Client: The target is a bacterial HTH ArsR-type domain-containing protein, with this sequence: MNLQEMEKNSAKAVVLLKAMANERRLQILCMLHNQELSVGELCAKLELSQSALSQHLAWLRRDELVATRKEAQTVYYTLKSDQVKELIQTLHGLYCEVATA

The starting design is an 89-residue minibinder: PSKDELMDEILEILKGFLGEVLDEEFKNFLREAQKSLSSKQLRDIIEGLQNSDKPEMAFGFLEEFLYQNVDGTEEEMEKRRKKLKKYLQ

Predicted structure:
């Protein structure tokens, strides 16, 4: 890998890491681990207003970390980026699966 | 407050982010979206805009919230996103 390729890959990684470097956005991504959740389900699970949740989802969708699917009047969110799926699976294994109560 | 008054407040907040008058096509777009929204949803938009630090966050939030709450075909949704995209720079 030459320097130009390394700089390009680093820039992509930084975008991903910056999007994940917020407690609420990380929680959203973790909640979407291996599942699809509606806006209402995310609001309930995170105890966030739709307004607050929408700010975080806007960031995640802009950076292509999440995708949407609309069914009737309900919008569902899923993880989109393969990189975010692998990273979230790793974090989930380190923090969520080991910390079972 | 009436839905018209709430939308007037939304437009004023957006004008504050841009520092200039909103173009008429964009204002008409929001007035049409208003017809599909409740007063509670308009208040939620005001809350989201008030919690936004930068224009790109404010307009990004607005796009996401409208996508979630305003009905439309995929083509209509893309048209709405395109109108907002010029403010996301």
């Amino acid at each position: 890998m030459n320097l130009q390729e390394m700089e390009k890959n680093s820039a992509k990684a930084v975008v991903l890491l910056k999007a994940m470097a917020n407690e609420r956005r990380l929680q959203i991504l973790c909640m979407l681990h291996n599942q699809e959740l509606s806006v209402g389900e995310l609001c309930a699970k995170l105890e966030l207003s739709q307004s607050a949740l929408s700010q975080h989802l806007a960031w995640l969708r802009r950076d292509e970390l999440v995708a949407t699917r609309k069914e009737a009047q309900t919008v569902y969110y899923t993880l989109k980026s393969d990189q975010v799926k692998e990273l979230i699976q790793t974090l989930h294994g380190l923090y969520c699966e080991v910390a079972t109560a | 407050p009436s839905k018209d008054e709430l939308m007037d407040e939304i437009l004023e907040i957006l004008k504050g982010f841009l520092g200039e008058v909103l173009d008429e096509e964009f204002k008409n777009f929001l007035r049409e979206a208003q017809k599909s929204l409740s007063s509670k949803q308009l208040r939620d938009i005001i809350e989201g805009l008030q919690n936004s630090d930068k224009p790109e966050m404010a307009f990004g939030f607005l796009e996401e919230f409208l996508y979630q709450n305003v009905d439309g075909t995929e083509e209509e949704m893309e048209k709405r996103r395109k109108k907002l995209k010029k403010y996301l720079q």

Where do they meet?

Consultant: The site centers on a helical stretch of the target bearing Gln50, Ser51, Ser54, Gln55, Leu57, Ala58, Arg61 and Arg62. It also includes helical Val39, loop residue Ser49, and Thr68, Lys70, Val75 and Tyr77 on strands. The binder approaches mainly with its fourth helix. All structures and binding effects here are computed predictions, not experimental findings.

Client: On that helix, Phe61 rests against the target's Ser51, Ser54 and Gln55. Glu64 lies along the target's Ser54, Leu57 and Ala58, salt-bridges to Arg61 and hydrogen-bonds to Tyr77. Does F61M/E64D make a better or worse binder?

Consultant: A far worse one, by prediction. Met61 keeps the same neighbors and Asp64 keeps the polar bonds, but the shorter acid no longer packs against the target's Arg61 and Tyr77. Either substitution could be responsible. The starting design remains the incumbent, the best so far.

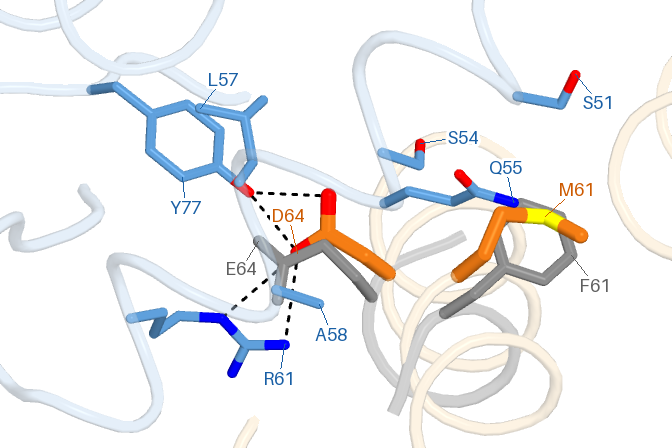
F61M/E64D near target Ser54, Arg61 and Tyr77, with old side chains gray, new ones orange and target residues blue. Throughout, dashed lines are the polar contacts of just the one model drawn; the text follows the consensus of the predictions, so the two can differ.

Client: The binder's Phe65 sits against the target's Gln50 and Ser54. What does F65Q do?

Consultant: Decline, and a large predicted one. The candidate has no reliable docked arrangement. Glutamine presumably cannot replace the broad packing surface of a ring.

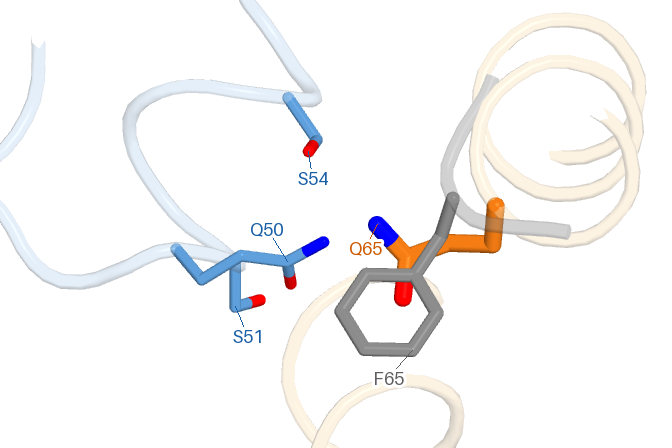
F65Q beside target Gln50, Ser51 and Ser54.

Client: Gly60, on the same binder helix, only grazes the target's Ala58. Does G60D improve or worsen binding?

Consultant: It improves predicted binding greatly and becomes the incumbent. Asp60 makes only light contact with the target's Ala58 and Arg62. An acid near that arginine may be electrostatically favorable, and replacing flexible glycine may steady the helix.

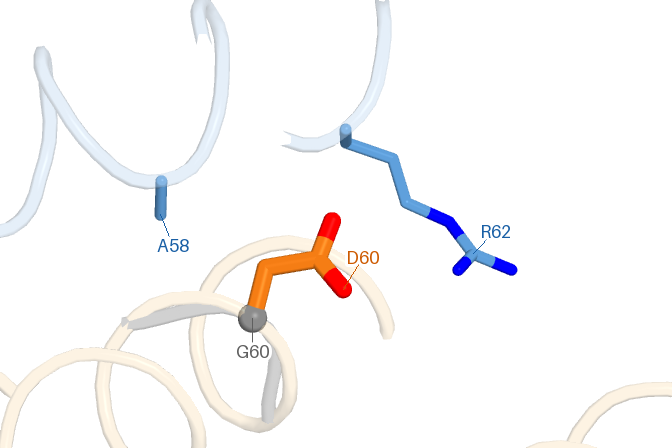
G60D beside target Ala58 and Arg62.

Client: Take E64W/N69S/K85E. In the binder, Glu64 bonds to the target's Arg61 and Tyr77, Asn69 brushes its Gln50, and Lys85 has no lasting contact. Better or worse?

Consultant: Far worse in the model, with no trustworthy placement. Trading a salt-bridging acid for bulky tryptophan is the likeliest cause, though this candidate cannot separate the substitutions.

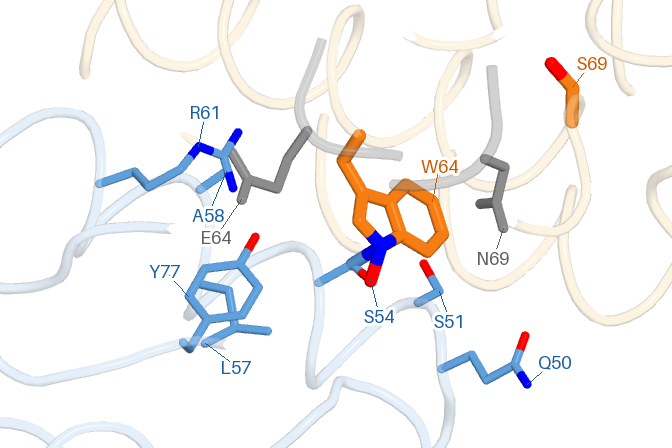
E64W and N69S near target Gln50, Arg61 and Tyr77.

Client: The binder's Asp44, on helix three, skims the target's Gln50 and Ser51. Asp60 is near its Ala58 and Arg62, and Phe61 covers its Ser51, Ser54 and Gln55. A verdict on D44S/D60L/F61L?

Consultant: Decline, predicted to be steep. Ser44 hydrogen-bonds to the target's Ser51, Leu60 leans on Arg62, and Leu61 keeps the ring's neighbors. However, the binder's Gly48 loses its backbone hydrogen bond to Gln55. Removing the acid, the ring or both may outweigh the new contacts.

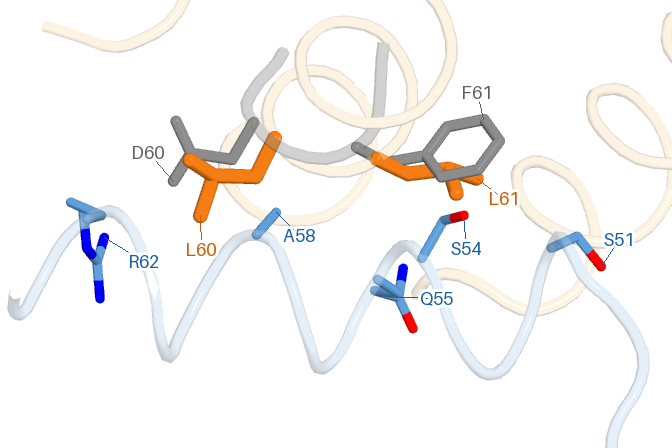
D60L and F61L near target Ser51, Gln55 and Arg62.

Client: Does E64Y, replacing just the binder's partner for target Arg61 and Tyr77, help or hurt?

Consultant: It hurts predicted binding badly, and the complex cannot be modelled with confidence. Tyrosine can hydrogen-bond, but it is bulky and uncharged, so it probably cannot fill glutamate's role.

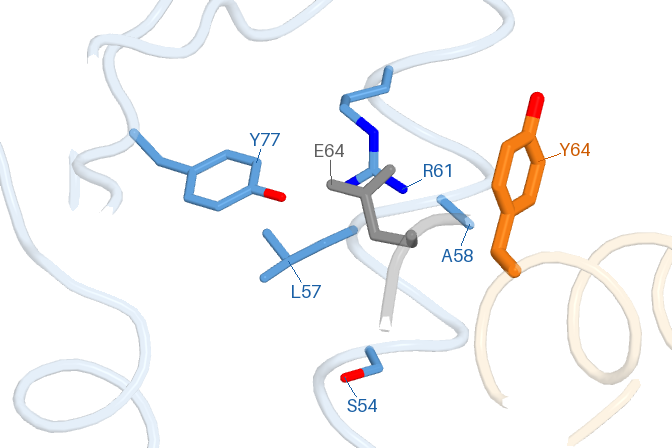
E64Y among target Leu57, Ala58, Arg61 and Tyr77.

Client: E64D alone keeps the charge facing the target's Arg61 and Tyr77. Is that a better or worse binder?

Consultant: A far worse one, as computed, again without a dependable pose. Aspartate is one methylene shorter, which suggests that this position needs reach as well as charge.

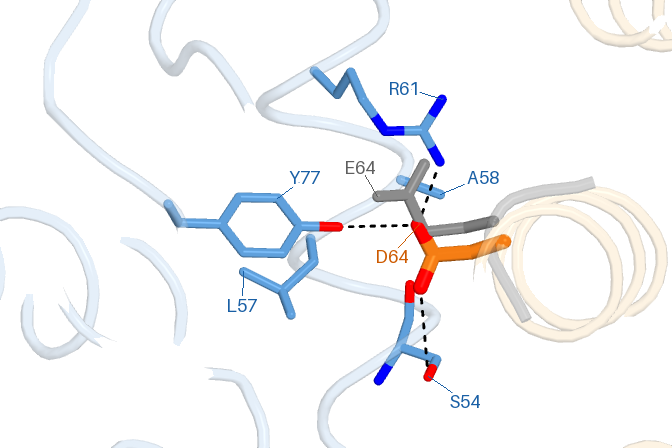
E64D among target Leu57, Ala58, Arg61 and Tyr77.

Client: The binder's Glu47, on helix three, lightly touches the target's Ser49 and Ser51. Glu78, on helix five, has no steady partner. How would you sum up E47A/E78D?

Consultant: A predicted decline. Ala47 keeps only a faint contact with the target's Ser51, and Asp78 stays clear. Such small contact changes do not explain the result.

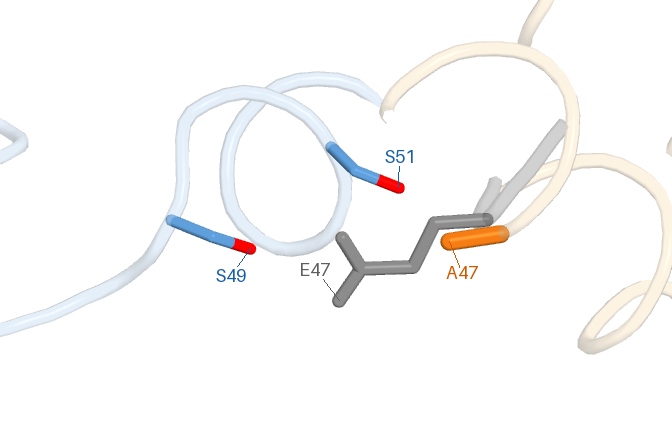
E47A beside target Ser49 and Ser51.

Client: Does F61Y/E64D/F65Q improve or worsen binding? It replaces the binder's ring on target Ser51, Ser54 and Gln55, its acid at Arg61, and its ring on Gln50.

Consultant: It worsens predicted binding sharply, leaving no credible pose. E64D and F65Q are each damaging alone, so this says little about tyrosine at binder position 61.

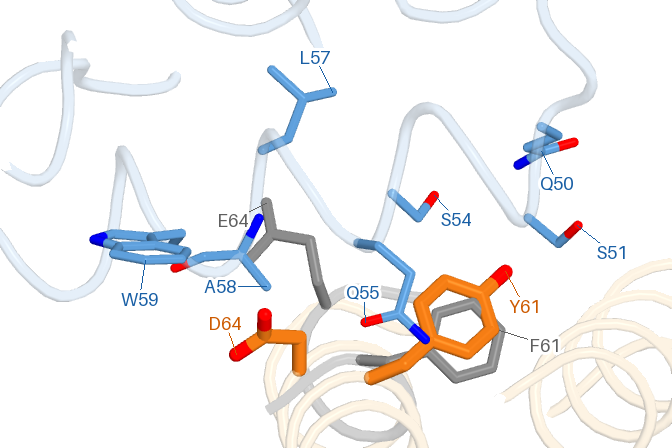
F61Y and E64D near target Ser51, Ser54, Gln55 and Leu57, with the variant laid onto the earlier design's pose.

Client: F61I changes only the binder's ring over target Ser51, Ser54 and Gln55. Better or worse?

Consultant: Far worse, by prediction. Ile61 reaches only Gln55 of that patch, and the binder's Gly48 loses its backbone bond to the same residue. A branched aliphatic side chain seems unable to cover the surface as a flat ring does. The candidates with methionine or leucine here also fare poorly, though they carry other substitutions.

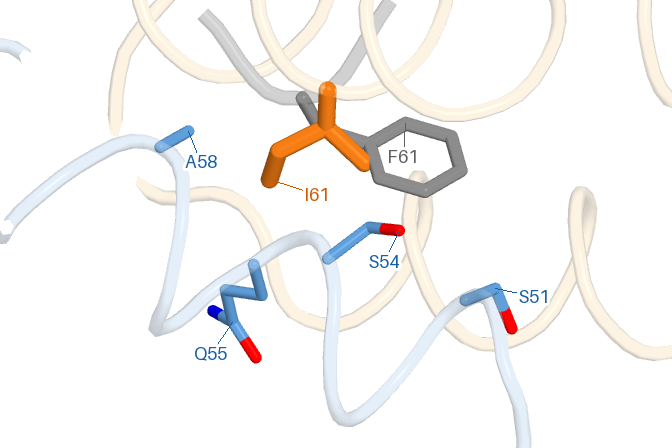
F61I near target Ser51, Ser54, Gln55 and Ala58.

Client: The binder's Asp44 and Glu47 both graze the target's Ser51, along with Gln50 and Ser49 respectively. What is the word for D44H/E47T?

Consultant: Decline, in the model. His44 packs against the target's Gln50 and Ser51, Thr47 meets Ser51, and the binder's Glu74 gains a salt bridge to Lys70. More contact does not guarantee a better design. The lost negative charge might matter, but neither substitution is isolated.

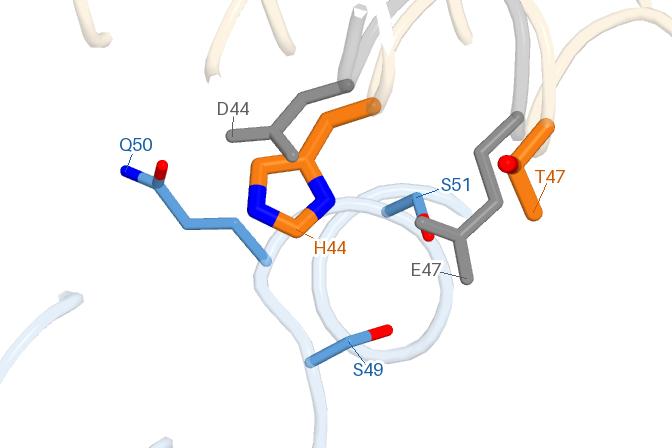
D44H/E47T beside target Ser49, Gln50 and Ser51.

Client: The binder's loop residue Ser52 hydrogen-bonds to the target's Gln55, while Glu78 and Lys85 make no persistent contact. Does S52I/E78R/K85L help or hurt?

Consultant: It hurts predicted binding. Ile52 presses against that glutamine but has no hydroxyl to bond with it, a plausible cost. Arg78 and Leu85 stay off the target, though they could act indirectly.

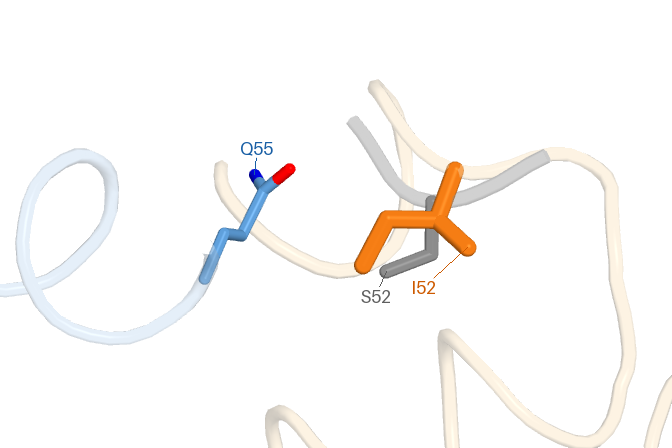
S52I beside target Gln55.

Client: In the incumbent, Phe65 rests on the target's Gln50, and Arg80 on helix five has no stable contact. Does F65Y/R80Q give a better or worse binder?

Consultant: A better one, by prediction, and the new incumbent. Tyr65 still packs against Gln50, while the binder's Gln80 stays away from the target. Keeping the ring and adding a hydroxyl may suit this polar surface, but no new bond explains the gain, and either substitution could contribute.

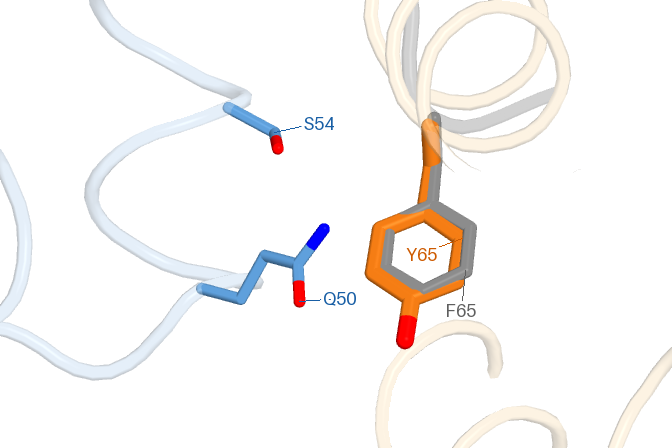
F65Y beside target Gln50 and Ser54.

Client: The binder's Asp44 bonds through its backbone to the target's Ser51. Gln68, on helix four, touches the target's Val39 and hydrogen-bonds to Gln50, Ser54 and Tyr77. The binder's Arg81 sits near the like-charged target Arg62. A verdict on D44E/Q68M/R81E?

Consultant: Decline, computed to be large. Glu44 keeps the backbone bond and Glu81 has no steady contact. Met68 packs against the target's Val39, Ser54, Leu57 and Tyr77 but gives up the hydrogen bonds, and the binder's Glu64 loses packing on Arg61 and Tyr77. I suspect that greasy contact cannot replace the glutamine's polar network, although the other substitutions may share the blame.

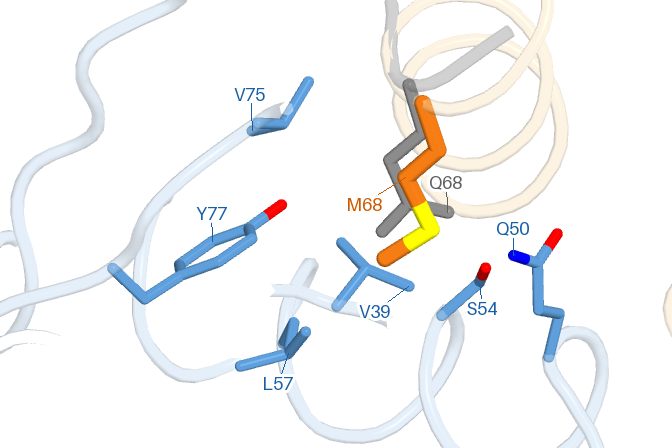
Q68M among target Val39, Gln50, Ser54, Leu57 and Tyr77.

Client: On the binder's fourth helix, Glu56 has no regular partner and Met57 brushes the target's Gln55. Tyr67 lies on the target's Thr68, Lys70 and Val75, hydrogen-bonding to Thr68 and, by its backbone, to Lys70. Does E56K/M57Q/Y67H improve or worsen binding?

Consultant: It improves predicted binding and becomes the incumbent. Gln57 hydrogen-bonds to the target's Gln55. His67 keeps the Thr68 bond and packs against Arg61, giving up Lys70 and Val75. Lys56 just reaches the target's Arg62, whose salt bridge with the binder's Asp60 is lost, so that bridge seems dispensable. The new polar pairing may help, but the credit belongs to the set.

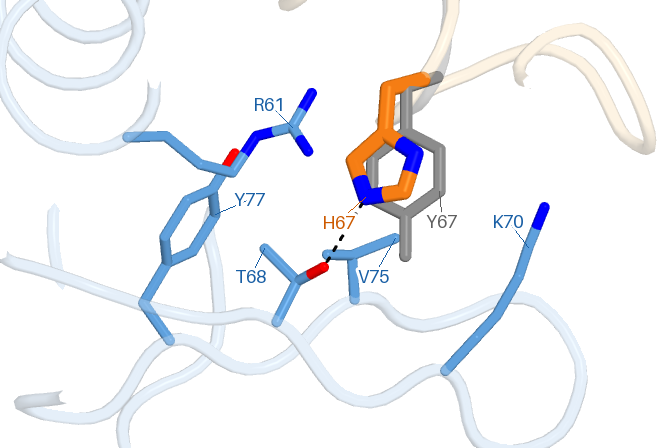
Y67H near target Arg61, Thr68, Lys70 and Val75.

Client: The binder's loop residue Asp71 makes glancing contact with the target's Lys70. Is D71N better or worse?

Consultant: Neither; it is predicted to stay comparable, so the incumbent stands. Asn71 brushes the target's Lys70 and Gln73. The charge at this edge apparently contributes little.

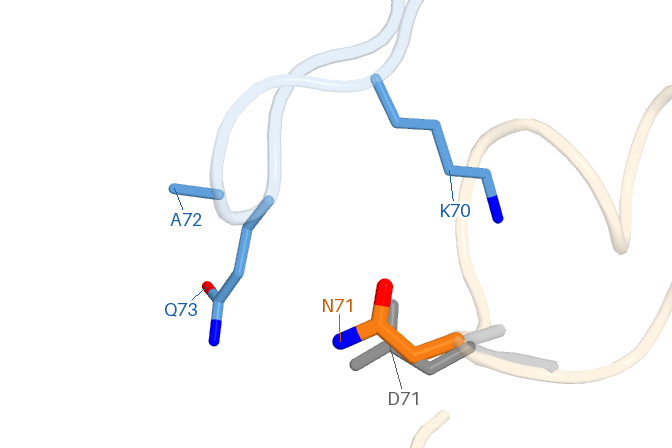
D71N near target Lys70, Ala72 and Gln73.

Client: Which design is best overall?

Consultant: The one carrying E56K/M57Q/G60D/F65Y/Y67H/R80Q. It is predicted to bind far better than the start, with a confidently modelled interface. Its sequence is: PSKDELMDEILEILKGFLGEVLDEEFKNFLREAQKSLSSKQLRDIIEGLQNSDKPKQAFDFLEEYLHQNVDGTEEEMEKQRKKLKKYLQ

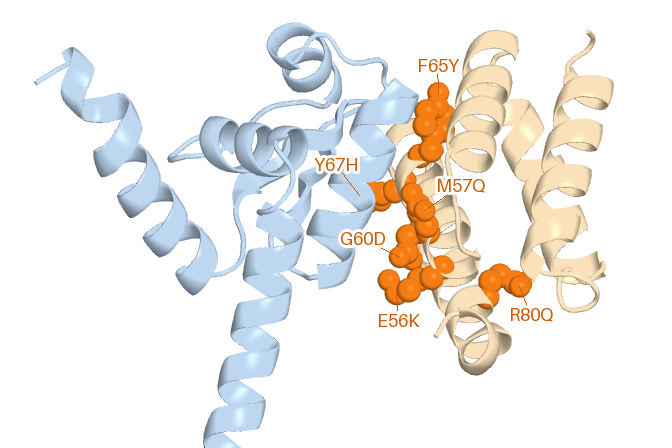
The whole final complex, with the target pale blue, the binder pale orange and side chains that differ from the start as orange spheres.

Client: What does this target want from a binder?

Consultant: The predictions favor a helix combining aromatic packing with well-placed polar groups. The clearest preferences are Glu64, with the length and charge to engage the target's Arg61 and Tyr77; Phe61, covering its Ser51, Ser54 and Gln55; and a ring at binder position 65 against Gln50. Aspartate at binder position 60, near the target's Arg62, is strongly favored over glycine.

With less certainty, since the substitutions come in groups, they favor keeping the binder's Gln68 bonded to target Gln50, Ser54 and Tyr77, offering Ser52 and Gln57 to target Gln55, and placing His67 at target Thr68. The backbone of the binder's Asp44 and Gly48 completes the polar contacts around target Ser51 and Gln55.

They argue against shortening Glu64 or making it aromatic, replacing the rings at binder positions 61 and 65 with nonaromatic side chains, and, more tentatively, trading hydrogen bonds for hydrophobic contact.